Recognition of a Pedobacter hemoglobin by a helical minibinder

This site on a hemoglobin from Pedobacter poses a problem of mixed chemistry. Aromatic and aliphatic side chains, which favor burial, share its helices and loops with carboxylates, which are costly to remove from water. A binder has to cover the nonpolar groups while leaving the charged ones solvated or supplying them with partners.

The target sequence, which may be one domain of the protein: MNLNLKITLPEDFKILCDLFQVTPEEIINKFINRVSFPFYYSRPDGNERWATLFFLNEISEGNPSVQAELPLHEPFMDALAEVVFKHLDIGNKNVEKAELAGRMVMKKWHKHILAERKK

The starting binder, 87 residues long: MSEDIREKIRKIKEGIVRLNLGSDEAVELLDKLLDEGVEYLRSSVNYGKVVTNLYGLYFKTDDEEFKEIVAELIEDVEEAKAELKRQ

The two are predicted to dock like this:
């Protein structure tokens, strides 16, 4: 889905983009393309975990809306961990199956939460 | 949290430095686990981060003694979470 967003660019960020000859769009797209729980959990020794870790830390920061819904999220976060780590067991590691299983949990999690919010 | 689990955590932290694994996230999480005990794992966010980082440590090295300790801690953490969920 393509979405048009209006973002105010902080001066420090704009200066860095100018200095190193990258567009803000390129850097922003690089970040959002790296935010993925299925990818993060399935590649525990990977190099591209920083974007998802940032996101995880933000949802832990005590946002009142996030805190109020945590009981709805926790069973799915536990399920995500369980299905992904099952495919990382020593001697039976399969990153692709781990990521796919995690993505399936993400779809169920999303559908359930949106349904709960409509009640 | 048992002293046996605490000793495994300390040995793993020492191994991260000795083996130059460079995992600040893992060290921070292990310190939280030492400070708060198994109650830290009640949060599904914390639990997931701890376990994935332990798997990361396990796969980053060929040191078999270190890997054995990490594998044991993974089992301990998973059992602790399961016990918390039964409460």
């Amino acid at each position: 889905m393509n979405l048009n967003l209006k973002i105010t660019l902080p001066e420090d960020f704009k200066i860095l983009c100018d200095l190193f000859q990258v567009t803000p769009e390129e850097i922003i797209n690089k970040f959002i393309n790296r935010v993925s729980f299925p990818f993060y959990y399935s590649r525990p020794d990977g190099n591209e975990r920083w974007a998802t870790l940032f996101f995880l830390n933000e949802i832990s920061e005590g946002n009142p809306s996030v805190q109020a819904e945590l009981p709805l999220h926790e069973p799915f976060m536990d399920a995500l961990a369980e299905v992904v780590f099952k495919h990382l067991d020593i001697g039976n590691k399969n990153v692709e199956k781990a990521e796919l299983a995690g993505r399936m949990v993400m779809k169920k999690w999303h559908k359930h939460i949106l349904a709960e919010r409509k009640k | 949290m048992s002293e046996d689990i605490r000793e495994k955590i300390r040995k793993i932290k020492e191994g991260i430095v000795r083996l130059n694994l460079g995992s600040d996230e893992a060290v921070e999480l292990l310190d939280k686990l030492l400070d708060e005990g198994v109650e830290y794992l009640r949060s599904s966010v914390n639990y997931g981060k701890v376990v994935t980082n332990l798997y990361g440590l396990y796969f980053k090295t060929d040191d078999e003694e270190f890997k054995e300790i990490v594998a044991e801690l993974i089992e301990d953490v998973e059992e602790a979470k399961a016990e918390l969920k039964r409460q």

All structures and binding outcomes here are computed predictions, and none is measured by experiment.

The starting binder lays its fourth helix across the site, from Ser44 beside target Glu74 to Lys60 beside target Asp45. Its second helix contributes Glu25, and its fifth contributes Lys81 and Lys85, both paired with target Asp78. Each variant is made from the best design so far, called the reference, and compared with it. Edited residues always belong to the binder.

1. Tyr58→Gln replaces a ring in helix 4 that rests against target Ile90. The prediction is that this edit may render the binder less potent than the reference. The variant cannot be placed reliably on the target, so its contacts are unknown, but a polar amide is plausibly a poorer cover for isoleucine than an aromatic face. Tyr58 stays.

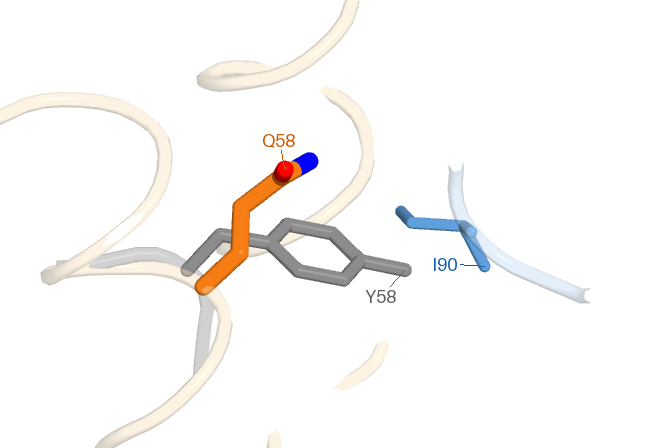
Tyr58→Gln near target Ile90, with the old side chain in gray, the new one in orange and the target in blue. Only one of the repeated predictions is pictured each time, with dashes for its possible hydrogen bonds; a bond that most other predictions lack is treated as absent in the text.

2. Val45→Phe enlarges a helix 4 residue that touches target Met77. Given this edit, the binder is expected to bind better. The ring keeps Met77 and also reaches target Ile59, Leu70, His73 and Trp109, although binder Ser44 loses a hydrogen bond to the backbone of target Glu74. Phenylalanine appears to fill a largely nonpolar recess too deep for valine. This variant becomes the reference.

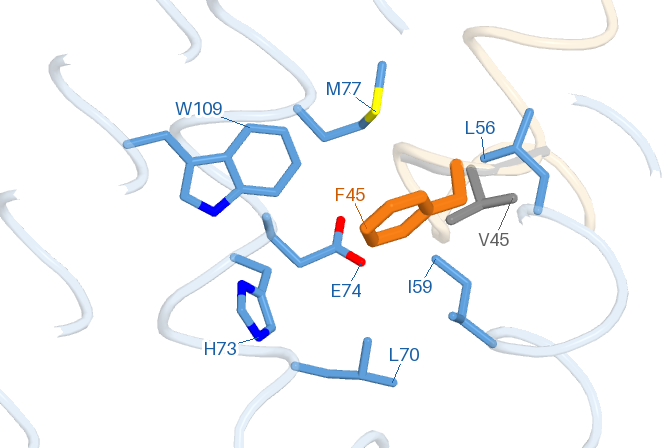
Val45→Phe among target Ile59, Leu70, His73, Met77 and Trp109.

3. Gly48→Val and Lys85→Asn are made together. The glycine, in helix 4, only grazes target Tyr41 and Phe85, while the lysine, in helix 5, forms a salt bridge with target Asp78. In this variant the predicted interaction is greatly weakened, and no dependable arrangement of the complex emerges. A β-branched side chain may fit poorly so close to the target, the lost charge pair may matter, or both. Neither edit is kept.

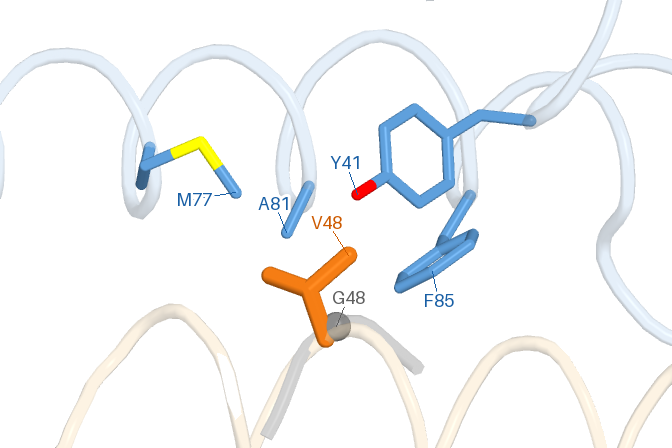
Gly48→Val with target Tyr41, Met77, Ala81 and Phe85.

4. Lys60→Val shortens and neutralizes a helix 4 side chain lying against target Asp45. The computed outcome for engagement of the target is essentially no change. Valine still touches Asp45, while binder Ser44 gains a contact with target Asp78 and binder Thr52 loses its hydrogen bond to target Arg49. The lysine forms no salt bridge in the reference, which may explain why its charge is dispensable. The reference retains Lys60.

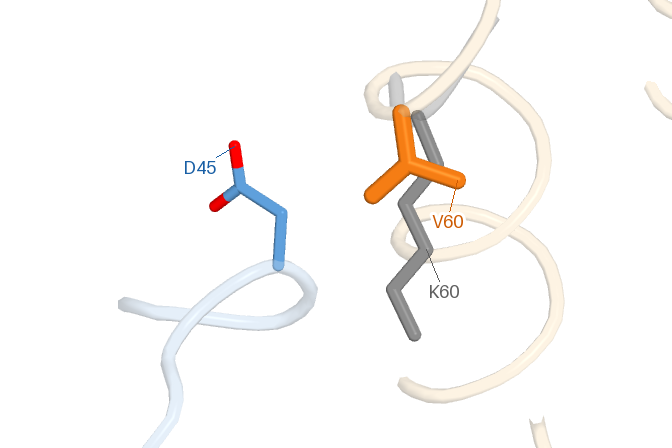
Lys60→Val beside target Asp45.

5. Gly56→Ser adds a small polar side chain where helix 4 brushes target Pro44 and Asp45. If this edit were made, binding would, by prediction, be severely compromised. The modelled placement is too uncertain to yield contacts. One possibility is that the helix passes so near this target loop that even serine crowds it. Gly56 stays.

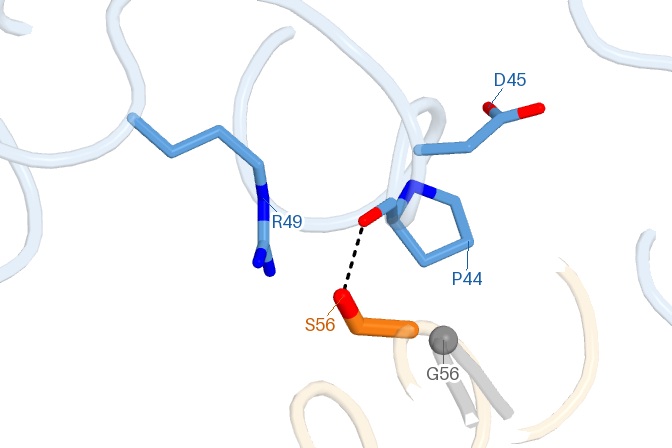
Gly56→Ser with target Pro44, Asp45 and Arg49.

6. Phe59→Tyr is combined with Glu78→Arg. The phenylalanine, in helix 4, contacts target Pro44, Asp45 and Lys93, whereas the glutamate, in helix 5, has no consistent partner. The pair is predicted to render the binder more potent. Tyr59 keeps the contacts with Asp45 and Lys93 and forms a hydrogen bond to the backbone of target Leu88. Arg78 forms one to the backbone of target Phe85, as well as a salt bridge with target Asp89. Both edits supply donors to a region rich in acceptors, a likely benefit that cannot be divided between them. Both enter the reference.

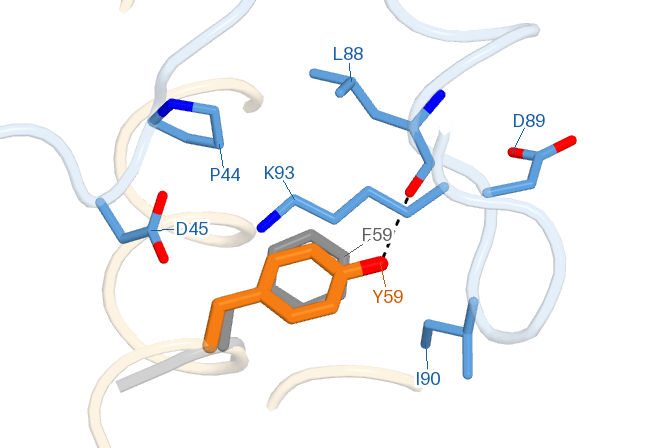
Phe59→Tyr with target Pro44, Asp45, Leu88, Asp89 and Lys93.

7. Tyr59→Ile removes the phenol that lies against target Asp45 and Lys93 and bonds to the target backbone at Leu88. With this edit, the binder is expected to bind far worse. Isoleucine retains only Asp45, and farther along the helix binder Ser44 loses its hydrogen bonds to target Glu74 while gaining one to target Asp78. A short, branched group seems unable to span the two target loops. Tyr59 stays.

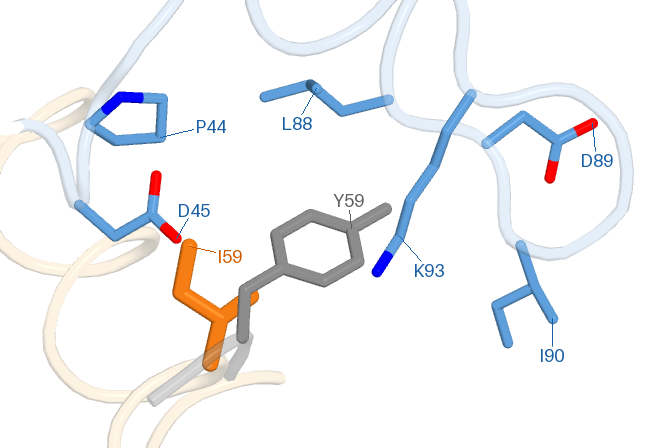
Tyr59→Ile with target Asp45, Leu88 and Lys93.

8. Lys81→Glu reverses a charge in helix 5 that, in the present reference, pairs with target Glu74. In this variant the modelled interaction is weakened. The salt bridge disappears, and the new carboxylate sits close to target Asp78. Exchanging attraction for repulsion at this acidic patch is the probable cause, and the edit is dropped.

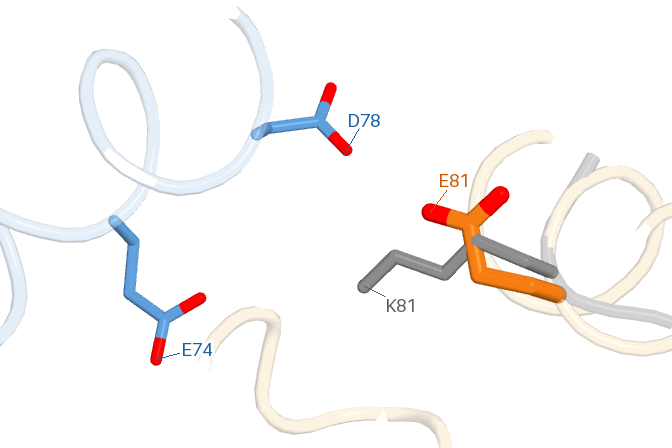
Lys81→Glu near target Glu74 and Asp78.

9. Phe45→Leu puts an aliphatic group in place of the ring that now contacts target His73, Met77 and Trp109. The predicted outcome for engagement is a large loss. Leucine makes only glancing contact with target Tyr41, Leu56 and Met77. Taken with the earlier valine, this suggests that nonpolar character alone is insufficient and that the recess favors the reach and flat face of a ring. Phe45 stays.

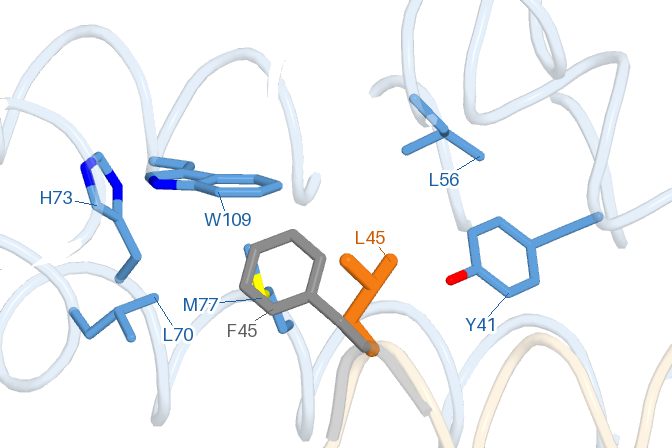
Phe45→Leu with target Tyr41, Leu56, His73, Met77 and Trp109.

10. Thr52→Ala trims a helix 4 residue that sits against target Tyr40, Tyr41 and Phe85 and forms a hydrogen bond with target Arg49. If this edit were made, predicted binding would be compromised. Alanine still meets Tyr41 and Phe85 but loses Tyr40 and Arg49. Threonine probably suits this spot by offering a methyl group for packing and a hydroxyl for bonding, and it is retained.

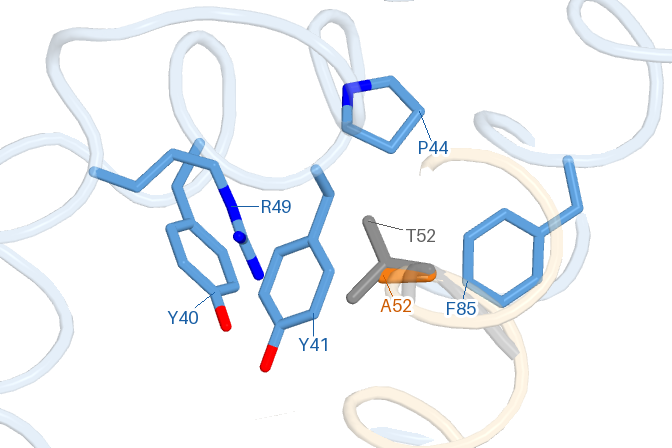
Thr52→Ala with target Tyr40, Tyr41, Arg49 and Phe85.

11. Asn53→Gln adds one methylene to a helix 4 amide that has marginal contact with target Tyr40 and Arg49. As modelled, the edit may render the binder much less potent. Glutamine touches the same two residues just as lightly, and binder Ser44 gains a hydrogen bond to target Asp78. These contacts do not explain the loss. Asn53 stays.

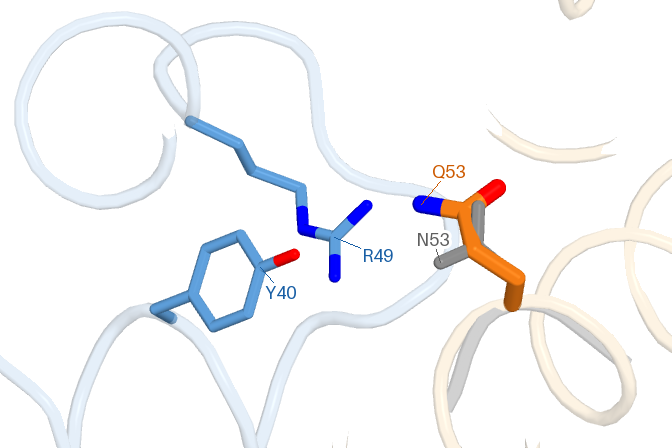
Asn53→Gln near target Tyr40 and Arg49.

12. Tyr59→His substitutes a smaller, more polar ring for the one that touches target Asp45 and Lys93 and bonds to the backbone of target Leu88. Given histidine, the binder is predicted to bind far worse. Only the Lys93 contact survives, and binder Ser44 again trades its hydrogen bonds with target Glu74 for one with target Asp78. Aromaticity apparently needs to come with enough size to reach both loops. The reference is unchanged.

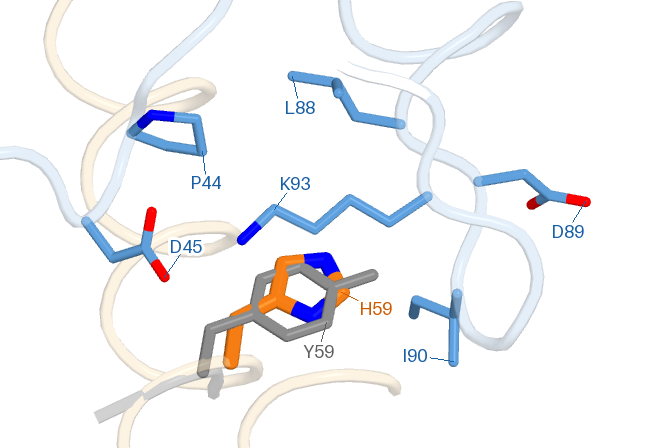
Tyr59→His with target Asp45, Leu88 and Lys93.

13. Ser44→Ala and Gly48→Met alter helix 4 together. The serine bonds to target Glu74 through both backbone and side chain and touches target Met77 and Asp78, while the glycine skims target Tyr41 and Phe85. In this variant the computed interaction is weakened. Ala44 keeps the backbone bond and its neighbors but loses the side-chain bond. Met48 spreads over target Tyr41, Met77, Leu80, Ala81, Val84 and Phe85, and binder Thr52 shifts from target Tyr40 and Phe85 toward Pro44. A flexible side chain thus finds room at position 48, but its packing may not repay the losses nearby. Neither edit is carried forward.

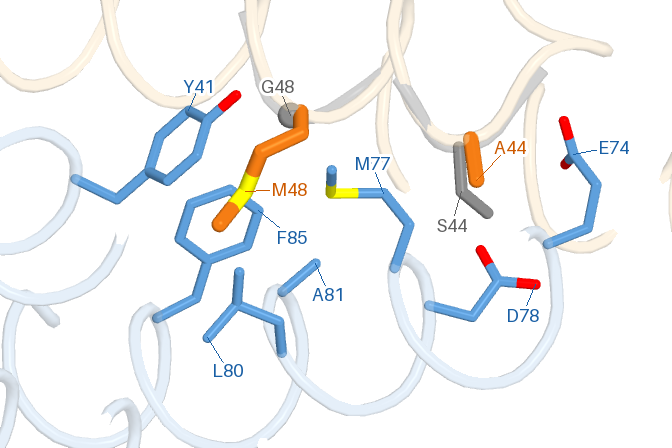
Ser44→Ala and Gly48→Met with target Tyr41, Glu74, Met77, Asp78, Leu80, Ala81 and Phe85.

14. Tyr58→Val places a small hydrophobic group where the ring covers target Ile90. The expected outcome for engagement is a large loss. Valine still reaches Ile90, but among other shifts, binder Phe45 parts from target Trp109 and binder Thr52 from target Phe85. Since glutamine also fares poorly here, the broad ring may help to seat the whole helix. Tyr58 stays.

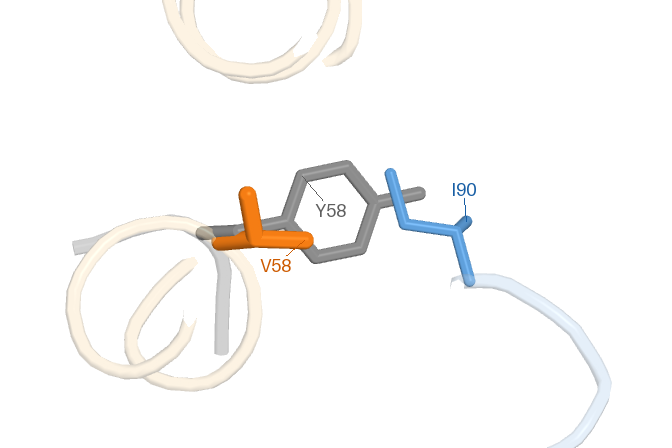
Tyr58→Val beside target Ile90.

15. Ser44→Ala, now alone, removes the hydroxyl that bonds to target Glu74 from a residue touching target Met77 and Asp78. If this edit were made, modelled binding would be severely compromised. The backbone bond persists, but binder Phe45 loses target His73 and Trp109, while binder Tyr47 and Arg78 acquire polar contacts with target Glu82. The hydroxyl probably helps to hold this end of the helix in register. The loss exceeds that of variant 13, implying that Met48 partly compensates when position 44 is alanine. Ser44 stays.

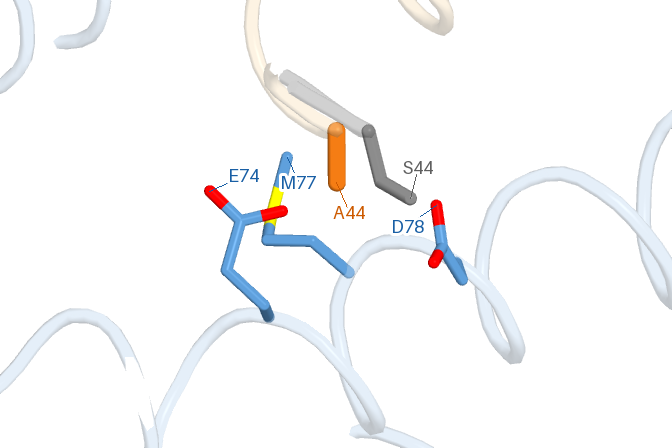
Ser44→Ala with target Glu74, Met77 and Asp78.

16. Tyr59→Gln is paired with Arg78→Phe. The tyrosine engages target Asp45, Lys93 and the Leu88 backbone, and the arginine engages target Asp89 and the Phe85 backbone. These edits are predicted to render the binder much less potent. No trustworthy model of the complex results. Removing a ring and a charge pair from around the same target loop is a plausible cause, though their shares are unknown. Both edits are discarded.

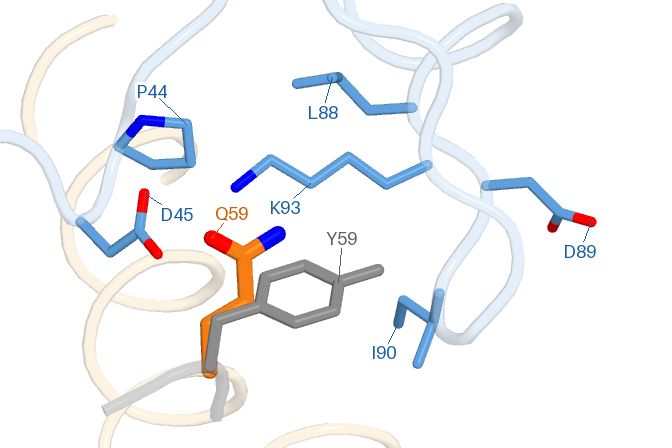
Tyr59→Gln with target Asp45, Leu88, Asp89 and Lys93.

17. Tyr47→Pro changes a helix 4 residue that leans on target Ala81. With proline, the binder is expected to bind far worse. The new residue makes no lasting target contact, and binder Ser44 loses both hydrogen bonds to target Glu74. Proline lacks a backbone NH and may distort the helix, so the result need not reflect the missing ring alone. Tyr47 stays.

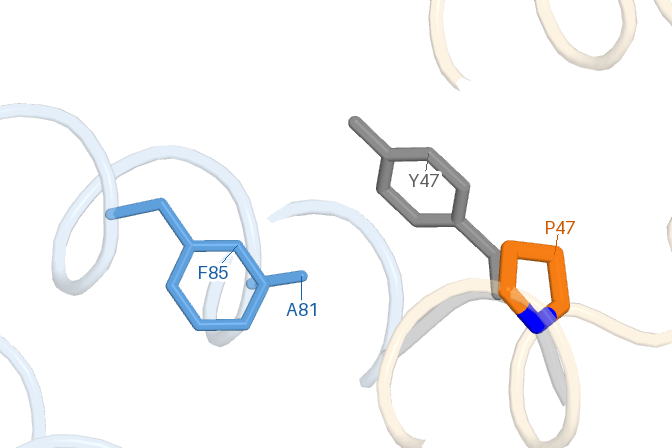
Tyr47→Pro near target Ala81 and Phe85.

18. Tyr55→Phe removes the hydroxyl from a helix 4 residue that contacts target Pro44, Phe85, Leu88 and Asp89 and forms a hydrogen bond with Asp89. In this variant the predicted interaction is strengthened. Phenylalanine keeps all four neighbors without that bond, so the contacts alone do not account for the gain. In these mostly nonpolar surroundings, stripping water from the hydroxyl may cost more than its bond returns. This variant becomes the reference.

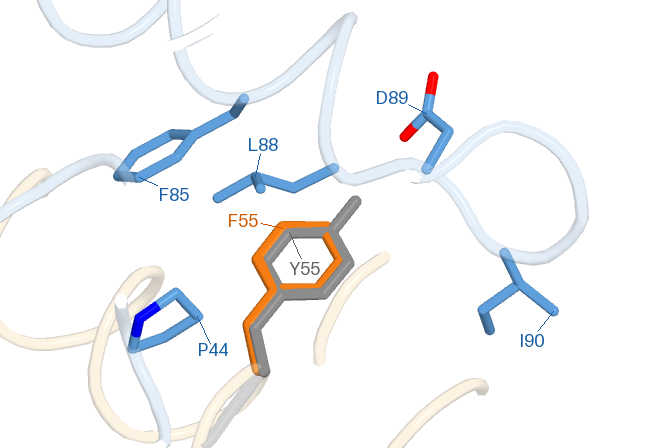
Tyr55→Phe among target Pro44, Phe85, Leu88 and Asp89.

The best design overall is variant 18, which carries Val45→Phe, Tyr55→Phe, Phe59→Tyr and Glu78→Arg. It is predicted to bind far better than the starting binder, and its interface is modelled with confidence.

Its sequence: MSEDIREKIRKIKEGIVRLNLGSDEAVELLDKLLDEGVEYLRSSFNYGKVVTNLFGLYYKTDDEEFKEIVAELIEDVREAKAELKRQ

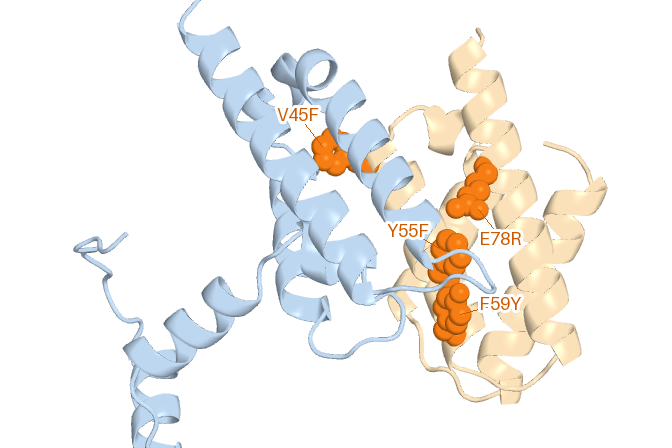
The whole final complex, with the target in pale blue, the binder in pale orange and the side chains that differ from the start as orange spheres.

For this target, the predictions favor a row of large aromatic side chains along binder helix 4. Phe45 occupies the recess formed by target His73, Met77 and Trp109, and Phe55 lies among target Pro44, Phe85 and Leu88. Binder Tyr58 covers target Ile90, while binder Tyr59 bridges the target loops bearing Asp45 and Lys93. Small hydroxyl-bearing residues are preferred at two places, Ser44 opposite target Glu74 and Thr52 against target Tyr40, Tyr41 and Phe85. From helix 5, Arg78, Lys81 and Lys85 meet target Asp89, Glu74 and Asp78 respectively, although only Lys81 is tested alone. Binder position 60 tolerates the loss of its charge.

The predictions disfavor smaller side chains at binder positions 45, 58 and 59, alanine at 44 or 52, a ring hydroxyl at 55, negative charge at 81 and proline at 47. They also favor keeping binder Asn53 and Gly56, where a modest enlargement brings a large predicted loss even though the original residues scarcely touch the target.